The chemical problem at this site was to cover a nonpolar patch without stranding the charges around it. The target, V-type ATP synthase subunit F from Thermoprotei, presented a strand running from Leu70 to Ile74, flanked by helices that mixed hydrophobic side chains with glutamates and arginines. The binder was a nanobody, numbered here sequentially along its chain and not by an antibody scheme. All structures and outcomes came from computation, and none was measured.

Target sequence: MMVGLSLDEKFRILELVGVECHVVKSEDEALAAFKNLLGRTEVLVVDEDLYEKLSQAMRREIEDARKPPLIVVIPSFRGPRRVILKELRKAISKAVGVELVVFKDLL

Starting nanobody: QVQLVETGGGLVQPGGSLRLSCTASGFPIRFLVMTWYRQAPGKQRELVAVIMPFDGRTNYTDSVRGRFTISRDNTKNMVYLQMNSLKPEDTAVYYCNVDPLGSWGQGTQVTVSS

Predicted starting complex, target first:
Amino acid sequence: MMVGLSLDEKFRILELVGVECHVVKSEDEALAAFKNLLGRTEVLVVDEDLYEKLSQAMRREIEDARKPPLIVVIPSFRGPRRVILKELRKAISKAVGVELVVFKDLL
Amino acid sequence: QVQLVETGGGLVQPGGSLRLSCTASGFPIRFLVMTWYRQAPGKQRELVAVIMPFDGRTNYTDSVRGRFTISRDNTKNMVYLQMNSLKPEDTAVYYCNVDPLGSWGQGTQVTVSS
């Protein structure tokens, strides 16, 4: 299962490729969401802006996790997205060994 | 599962240089924050360098800033650590990893001694 976390509503575009997106309003809410998502997903997708803000806190939280997720970072929504979404979906399907539902032509 | 293999370590004199390589497989590093850590004898593993996947920003622990450079090659799925002006204090096993925490490989030994 792919889960995503962001402060930016544009991140919800990833729902089109089967990412369960959690978009929150603050860094504190994002960290709380991150803690809740530990142990619930094998892959967690975040945008680069959020990662930069929370990376130290994420490191601290993940030290005690039994099965920490792979943190996959995508660019912030200021540039081209479409090619990256196809590439990301393919890479994640291969990494987790599960074929994702094919969704023809992302945005 | 991302598999990481570190190479390029060795014995070098103070003031010398080494370039470490990390070969990643199982997932494109294009989407990953990549790191180097090191562990000296009798000490805890410490973060050395970080590279962001898209904006290219890097960060370093203070003791290596200005001497070490992390870089990446997304087409080869490789991460590098260029280590210049090496000091005996840099002696350690060096590991690459996926931030915030992935699986550890065997690492590569760097020994700096006269």

In the starting model, the binder's CDR1 laid Phe27, Phe31 and Leu32 against the strand, and Phe31 formed a backbone-to-backbone hydrogen bond with target Val73. CDR2 lay near target Glu48 and Glu52, while CDR3 reached Tyr51 and Arg59. This design was the first running best, and each mutant was built from and compared with the running best of the moment.

With Asp99Trp in CDR3, computed binding went down sharply, and no reliable pose emerged. The aspartate had hydrogen-bonded to target Tyr51 and formed a salt bridge with Arg59. A bulky, uncharged indole could not reproduce that pairing, which probably explained the loss.

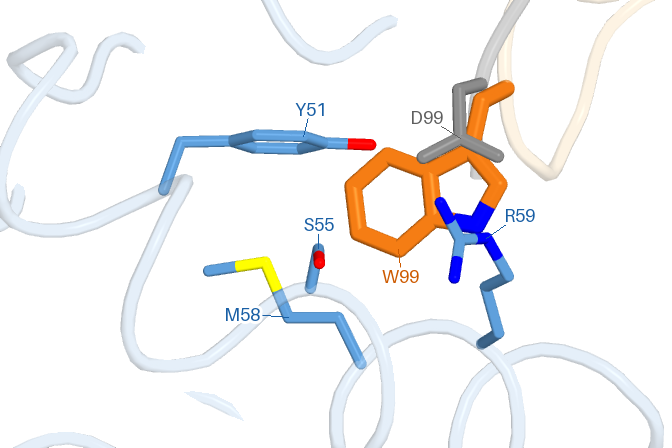
Asp99Trp overlaid on the earlier pose near target Tyr51 and Arg59, with the old side chain gray, the new one orange and target residues blue. In every panel, a dashed line is a polar contact in that particular model; some don't hold up in repeat predictions, and the text doesn't count them.

The combination of Gly26Ser and Phe27Tyr in CDR1 with Pro53Lys in CDR2 was strongly disfavored by the calculation and could not be placed with confidence. Gly26 had grazed target Ala95, Phe27 had rested on Leu70, Val72 and Ile92, and Pro53 on Val73. Each mutation brought a polar group to nonpolar surface, so no single one could be blamed.

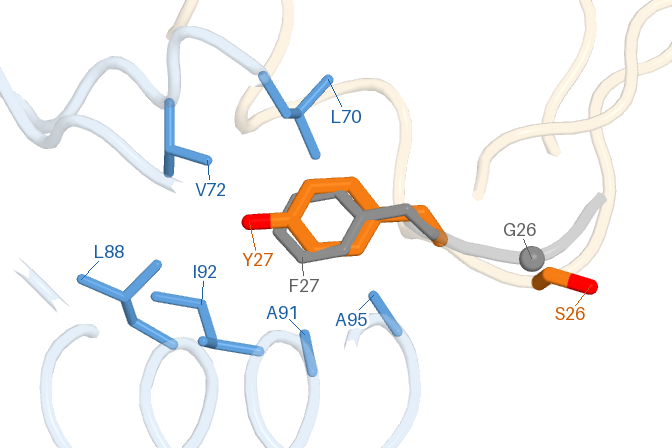
Phe27Tyr and Gly26Ser overlaid near target Leu70, Val72 and Ala95.

Pro28Ser in CDR1 outperformed the start in silico and became the running best. Proline had leaned on target Ala91, whereas serine only brushed target Glu99. The pose shifted: binder Val33 gained target Val73 and binder Leu101 gained Leu70, while Val2 and Phe27 lost their hold on the strand. Removing proline's backbone constraint may have let the loop settle differently.

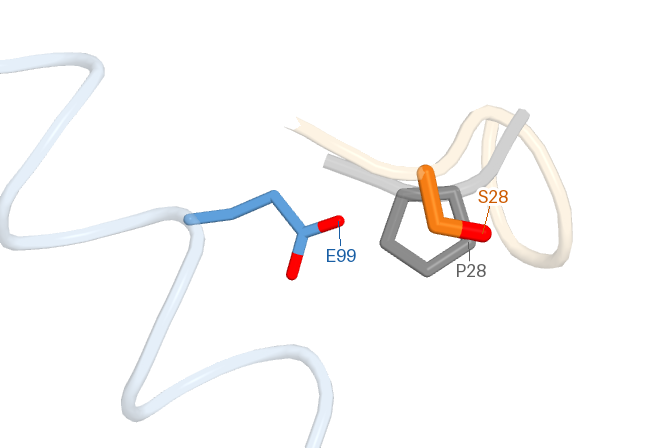
Pro28Ser near target Glu99, with the old binder overlaid on the new pose.

Phe27Lys and Val33Thr in CDR1, together with Leu101Thr in CDR3, sent computed binding far down and left the pose uncertain. Phe27 had no stable contact by then, but Val33 had touched target Tyr51 and Val73, and Leu101 had covered Pro68 and Leu70. Added polarity at these hydrophobic contacts was a plausible cause.

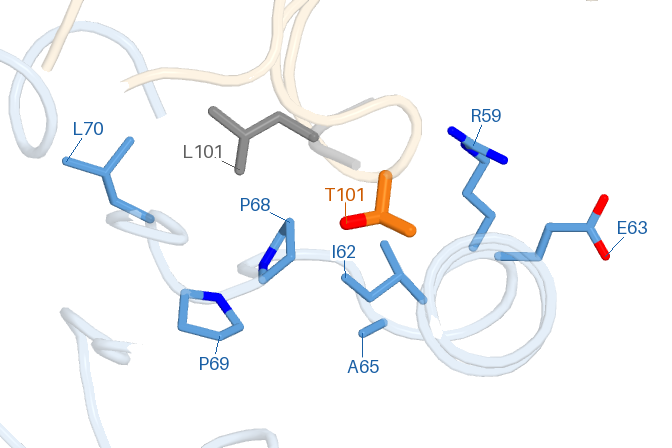
Leu101Thr overlaid near target Pro68, Pro69 and Leu70.

Val33Leu alone was computed to be highly unfavorable, with no dependable pose. Leucine preserved the nonpolar character, so the trouble was more likely shape: it is longer than valine and branches farther from the backbone, and may not have fitted against target Tyr51 and Val73.

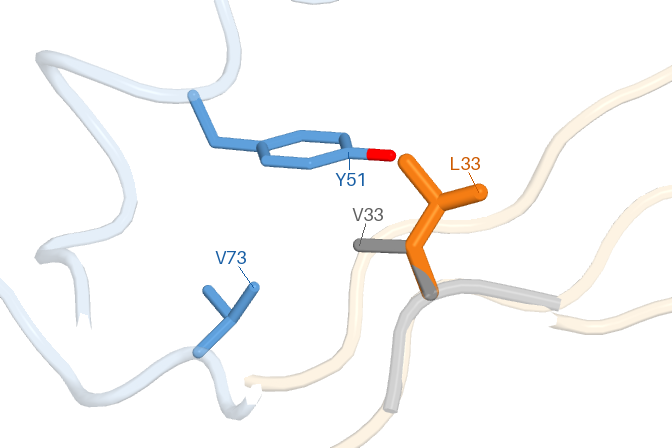
Val33Leu overlaid beside target Tyr51 and Val73.

Leu32Phe in CDR1 underperformed in silico. Leucine had bridged target Leu70 and Val72. Phenylalanine kept Leu70 but traded Val72 for target Glu99, and binder Leu101 also lost Leu70. The flat ring apparently suited the strand less well than the aliphatic side chain.

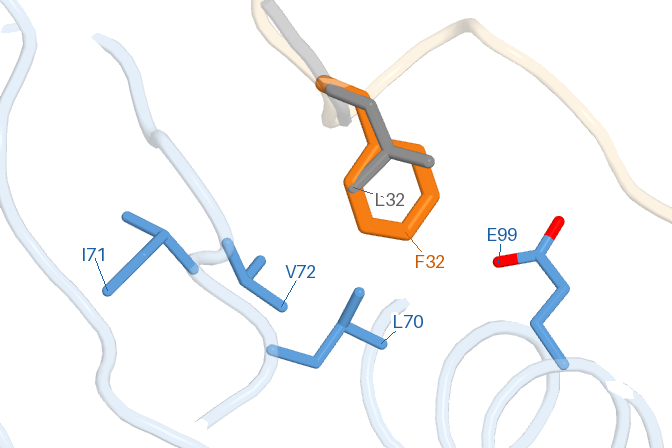
Leu32Phe beside target Leu70, Val72 and Glu99.

For Ser28Arg, Met52His and Leu101Phe, one mutation in each CDR, computed binding fell steeply and the model found no convincing placement. Ser28 had been at the margin, Met52 had lain against target Glu48 and Tyr51, and Leu101 against Pro68 and Leu70. Bulkier or stiffer replacements may have crowded the interface, but their effects could not be separated.

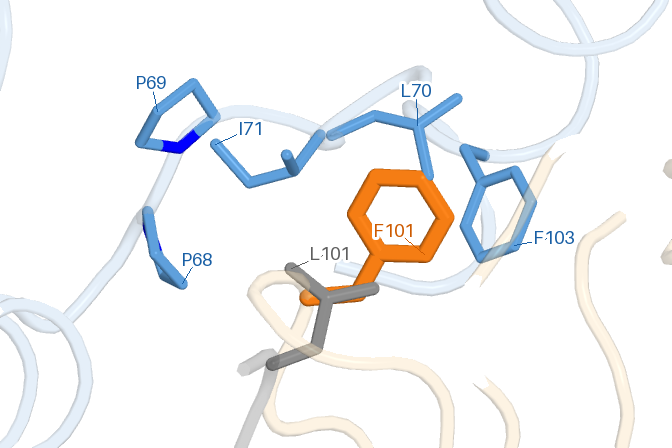
Leu101Phe overlaid near target Pro68, Leu70 and Phe103.

Val33Thr, now on its own, was heavily disfavored by the calculation and again gave no trustworthy pose. Threonine has nearly valine's shape but swaps a methyl for a hydroxyl, which was probably costly to bury against target Tyr51 and Val73. This mutation could have sufficed to undo the earlier triple mutant that contained it.

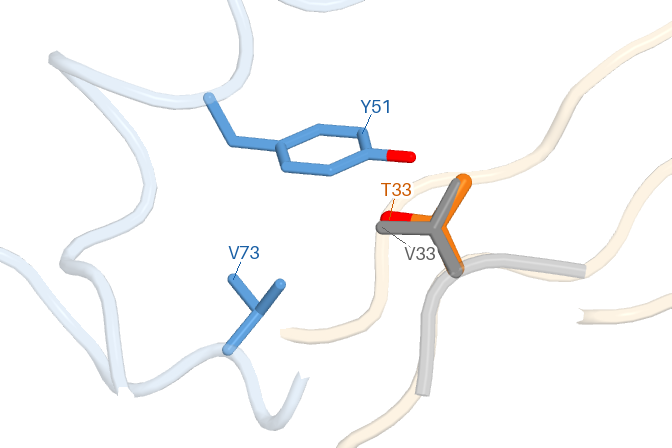
Val33Thr overlaid beside target Tyr51 and Val73.

With Phe27Tyr alone, computed binding went down. Tyrosine reached target Leu70, Ala95 and Val96, where phenylalanine had made no lasting contact, and binder Ser28 gained Ala95. Across the interface, however, binder Phe54 and Asp55 lost their backbone hydrogen bonds to target Glu48. The new contacts seemingly did not repay that loss.

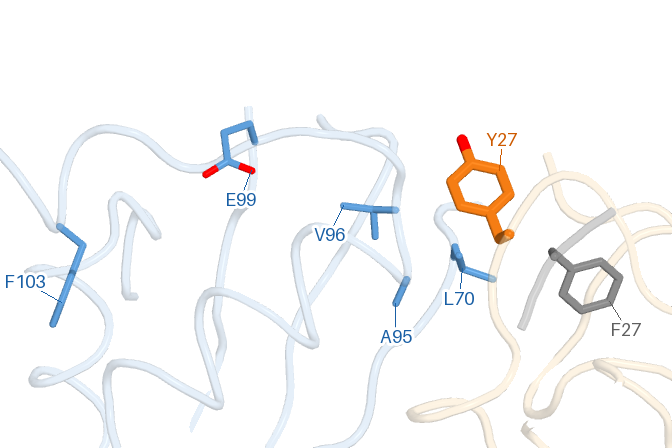
Phe27Tyr beside target Leu70, Ala95 and Val96.

The mutant combining Phe27Trp, Val50Leu in CDR2 and Leu101Gly was strongly favored by the calculation, and all three mutations passed into the running best. In a shifted pose, tryptophan spread over target Val43, Leu70, Val72, Ala91, Ile92 and Ala95, a hydrophobic surface well suited to a broad indole. Leu50 only skimmed target Tyr51 and Arg59, and Gly101 gave up leucine's contacts for a light touch on Ile62. Binder Val98 gained target Leu70, Pro100 gained Met58 and Arg57 paired with Glu48, although the backbone hydrogen bonds to Glu48 disappeared here too. Tryptophan was the most conspicuous change, but its share was not isolated.

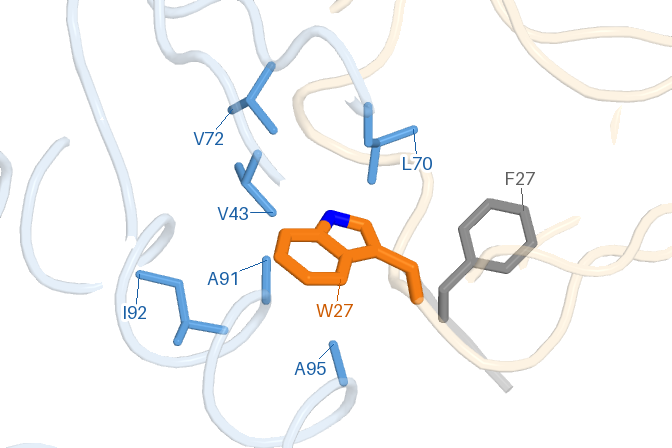
Phe27Trp among target Val43, Leu70, Val72 and Ile92, with the old binder overlaid on the new pose.

Trp27Phe, Arg30Ile and Asp99Ile together underperformed badly in silico, leaving no credible pose. The mutant shrank the ring on the hydrophobic patch, removed the salt bridge from CDR1's Arg30 to target Glu87, and removed the carboxylate serving target Tyr51 and Arg59. Any of these could have contributed.

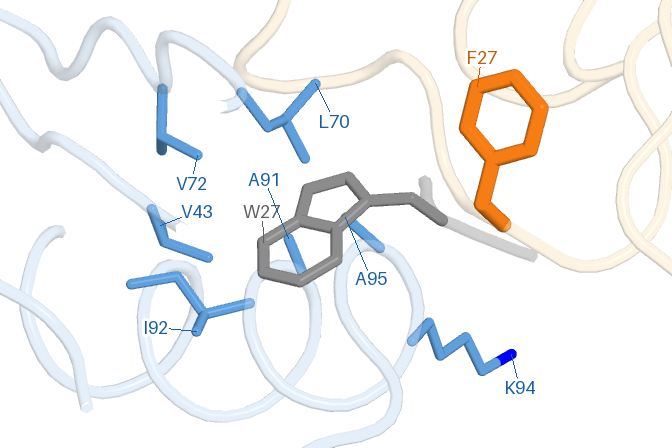
Trp27Phe near target Val43, Leu70, Val72 and Ala95.

Phe54Val in CDR2 left computed binding essentially unchanged and was not carried forward. Phenylalanine had touched target Ile74 and Pro75, and valine retained only Pro75. In this pose the ring appeared to add little.

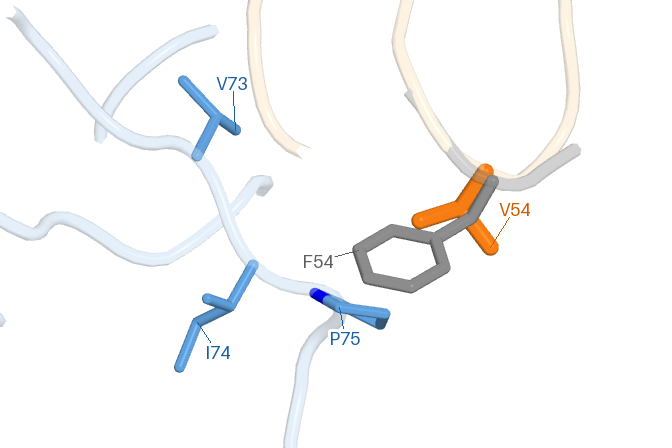
Phe54Val beside target Ile74 and Pro75.

Gly102Tyr in CDR3 was computed to be favorable and joined the running best. Glycine had made no persistent contact, while tyrosine lay on target Pro69 and Leu70, and framework Val2 regained Leu70. Aromatic rings stack well on proline, and covering this end of the strand presumably outweighed the contacts that binder Trp27, Val33 and Pro100 lost with target Ile92, Val73 and Tyr51, respectively.

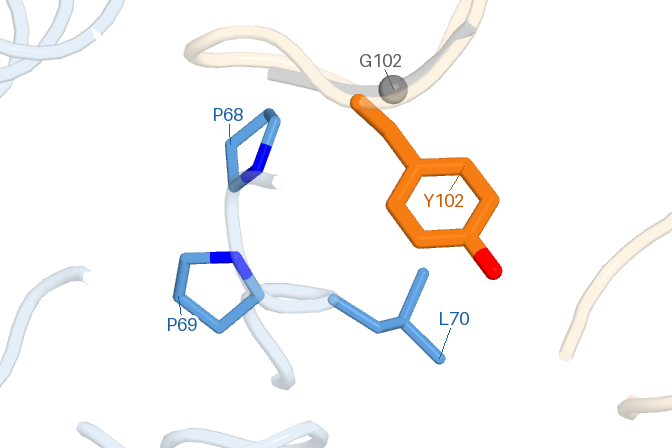
Gly102Tyr beside target Pro68, Pro69 and Leu70.

Computed binding dropped a long way with Phe31Tyr, Phe54Tyr and Pro100Asn, and the pose became unreliable. Phe31 had nestled between the strand and target Ile84, Glu87 and Leu88. Phe54 by now extended to target Arg81 and Ile84, and Pro100 had sat among Met58, Arg59, Ile62 and Ile71. All three replacements added polar groups to largely nonpolar packing, a likely but shared cause.

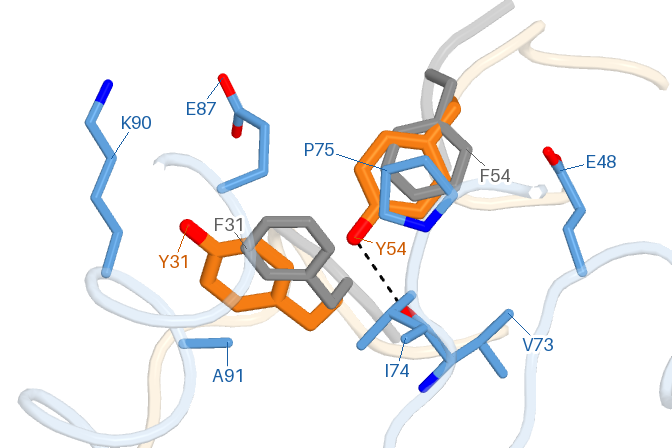
Phe31Tyr and Phe54Tyr overlaid near target Val73, Ile74 and Glu87.

Asp99Ala was strongly disfavored by the calculation. A pose survived, but alanine merely grazed target Tyr51 and Ile71, with neither the hydrogen bond to Tyr51 nor the salt bridge to Arg59. New contacts from binder Val33, Pro53 and Arg57 did not compensate. Since a small replacement fared poorly, as the large one had, the missing carboxylate was a better explanation than crowding.

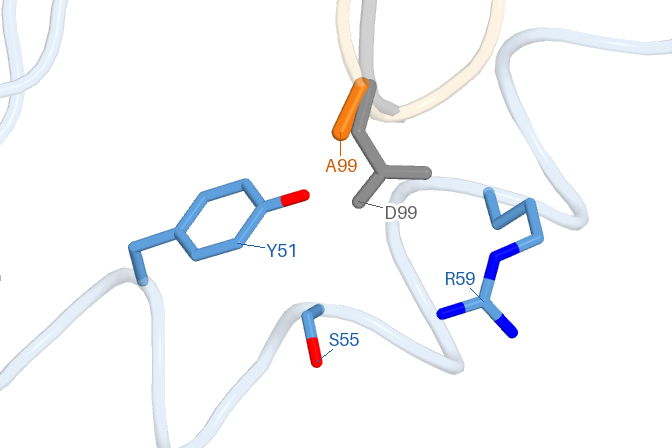
Asp99Ala beside target Tyr51, Ser55 and Arg59.

Phe31Ile underperformed the running best in silico. Isoleucine kept the backbone hydrogen bond to target Val73 and touched Val72 and Ala91, but no longer reached Ile74, Ile84, Glu87 or Leu88. Binder Arg30 also lost its salt bridge to Glu87. Hydrophobicity alone seemed insufficient without the ring's reach from strand to helix.

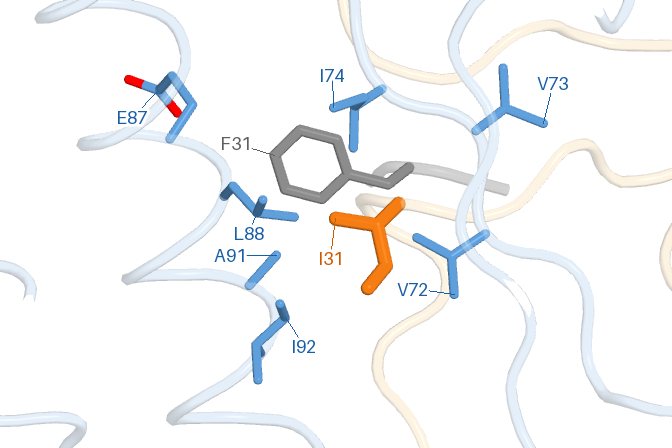
Phe31Ile among target Val72, Ile74, Leu88 and Ala91.

Leu50Thr, Phe54Tyr and Gly101Ala were jointly computed to be unfavorable. Thr50 lost leucine's faint contacts, while Ala101 brushed the same target residues as glycine. Tyr54 gained a hydrogen bond to the backbone of target Val73 but let go of Arg81 and Ile84. Binder Phe31 and Asp99 also lost packing against target Val73 and Arg59, respectively. The added hydrogen bond did not rescue the combination.

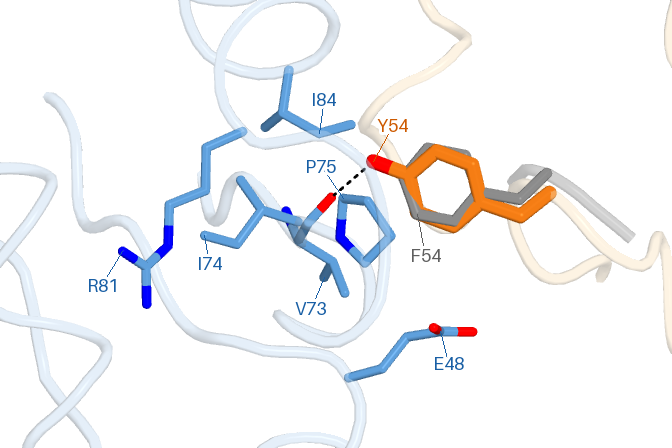
Phe54Tyr near target Val73, Arg81 and Ile84.

Leu32Val lowered computed binding. Both side chains touched target Leu70 and Val72, so the contacts did not explain the result. With phenylalanine also disfavored, leucine may simply have been the closest fit.

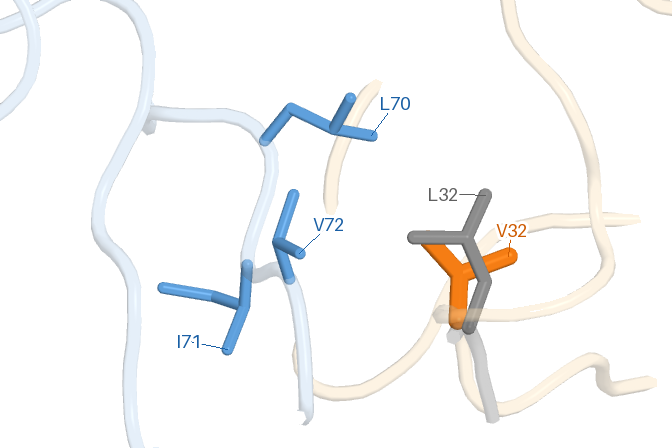
Leu32Val beside target Leu70, Ile71 and Val72.

The mutant carrying Val33Ile, Gly101Gln and Tyr102Asn underperformed by a wide margin in silico. Ile33 kept target Tyr51 and added Val73, and Gln101 scarcely met Ile62. Asn102 abandoned target Pro69 and Leu70 and instead hydrogen-bonded to the backbone of Ile62 and Ala65, while binder Pro100 lost target Met58. Giving up the aromatic cover was a plausible cost, though it was not tested separately in this mutant.

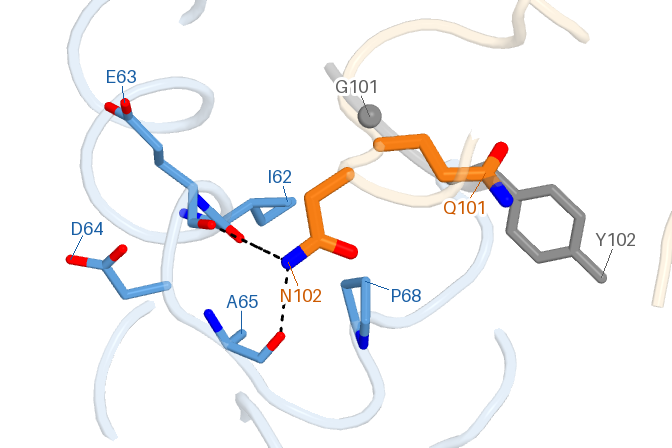
Tyr102Asn and Gly101Gln near target Ile62, Ala65 and Pro68, with the old binder overlaid on the new pose.

The best design overall carried Phe27Trp, Pro28Ser, Val50Leu, Leu101Gly and Gly102Tyr. Its computed binding was far above that of the start, and its interface was predicted with confidence.

Final nanobody: QVQLVETGGGLVQPGGSLRLSCTASGWSIRFLVMTWYRQAPGKQRELVALIMPFDGRTNYTDSVRGRFTISRDNTKNMVYLQMNSLKPEDTAVYYCNVDPGYSWGQGTQVTVSS

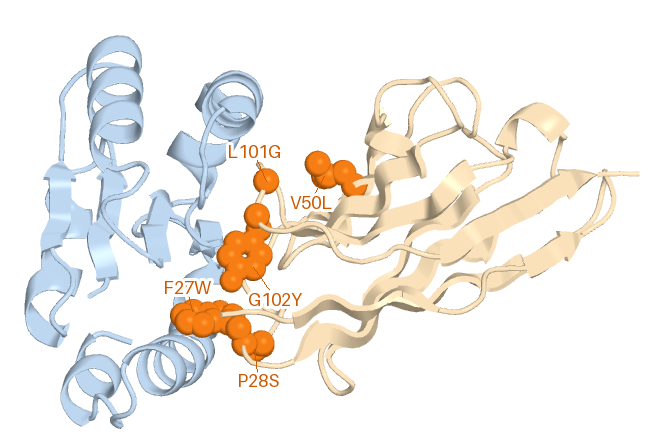
The whole final complex, with the target pale blue, the binder pale orange and side chains that differ from the start as orange spheres.

For this target, the predictions favored close nonpolar coverage of the strand from Leu70 to Ile74, with charge pairs at its edges. On the binder, that meant phenylalanine at 31 reaching target Ile84 and Leu88 while its backbone paired with Val73, leucine at 32, valine at 33 against target Tyr51, and tyrosine at 102 over target Pro69 and Leu70. Tryptophan at 27 covered the patch around target Val43 and Ala95, although it was favored only as part of a combination. Serine was preferred to proline at 28. The clearest polar preference was aspartate at 99, facing target Tyr51 and Arg59. Pro100 and the Arg30 salt bridge to target Glu87 also belonged to the interface but were never tested alone, and position 54 tolerated valine in the one setting tried.

The calculations argued against removing the carboxylate at 99, placing leucine or a hydroxyl at 33, resizing Leu32, or shortening the ring at 31 to isoleucine. Mutants that gained hydrogen bonds while giving up nonpolar packing were also disfavored.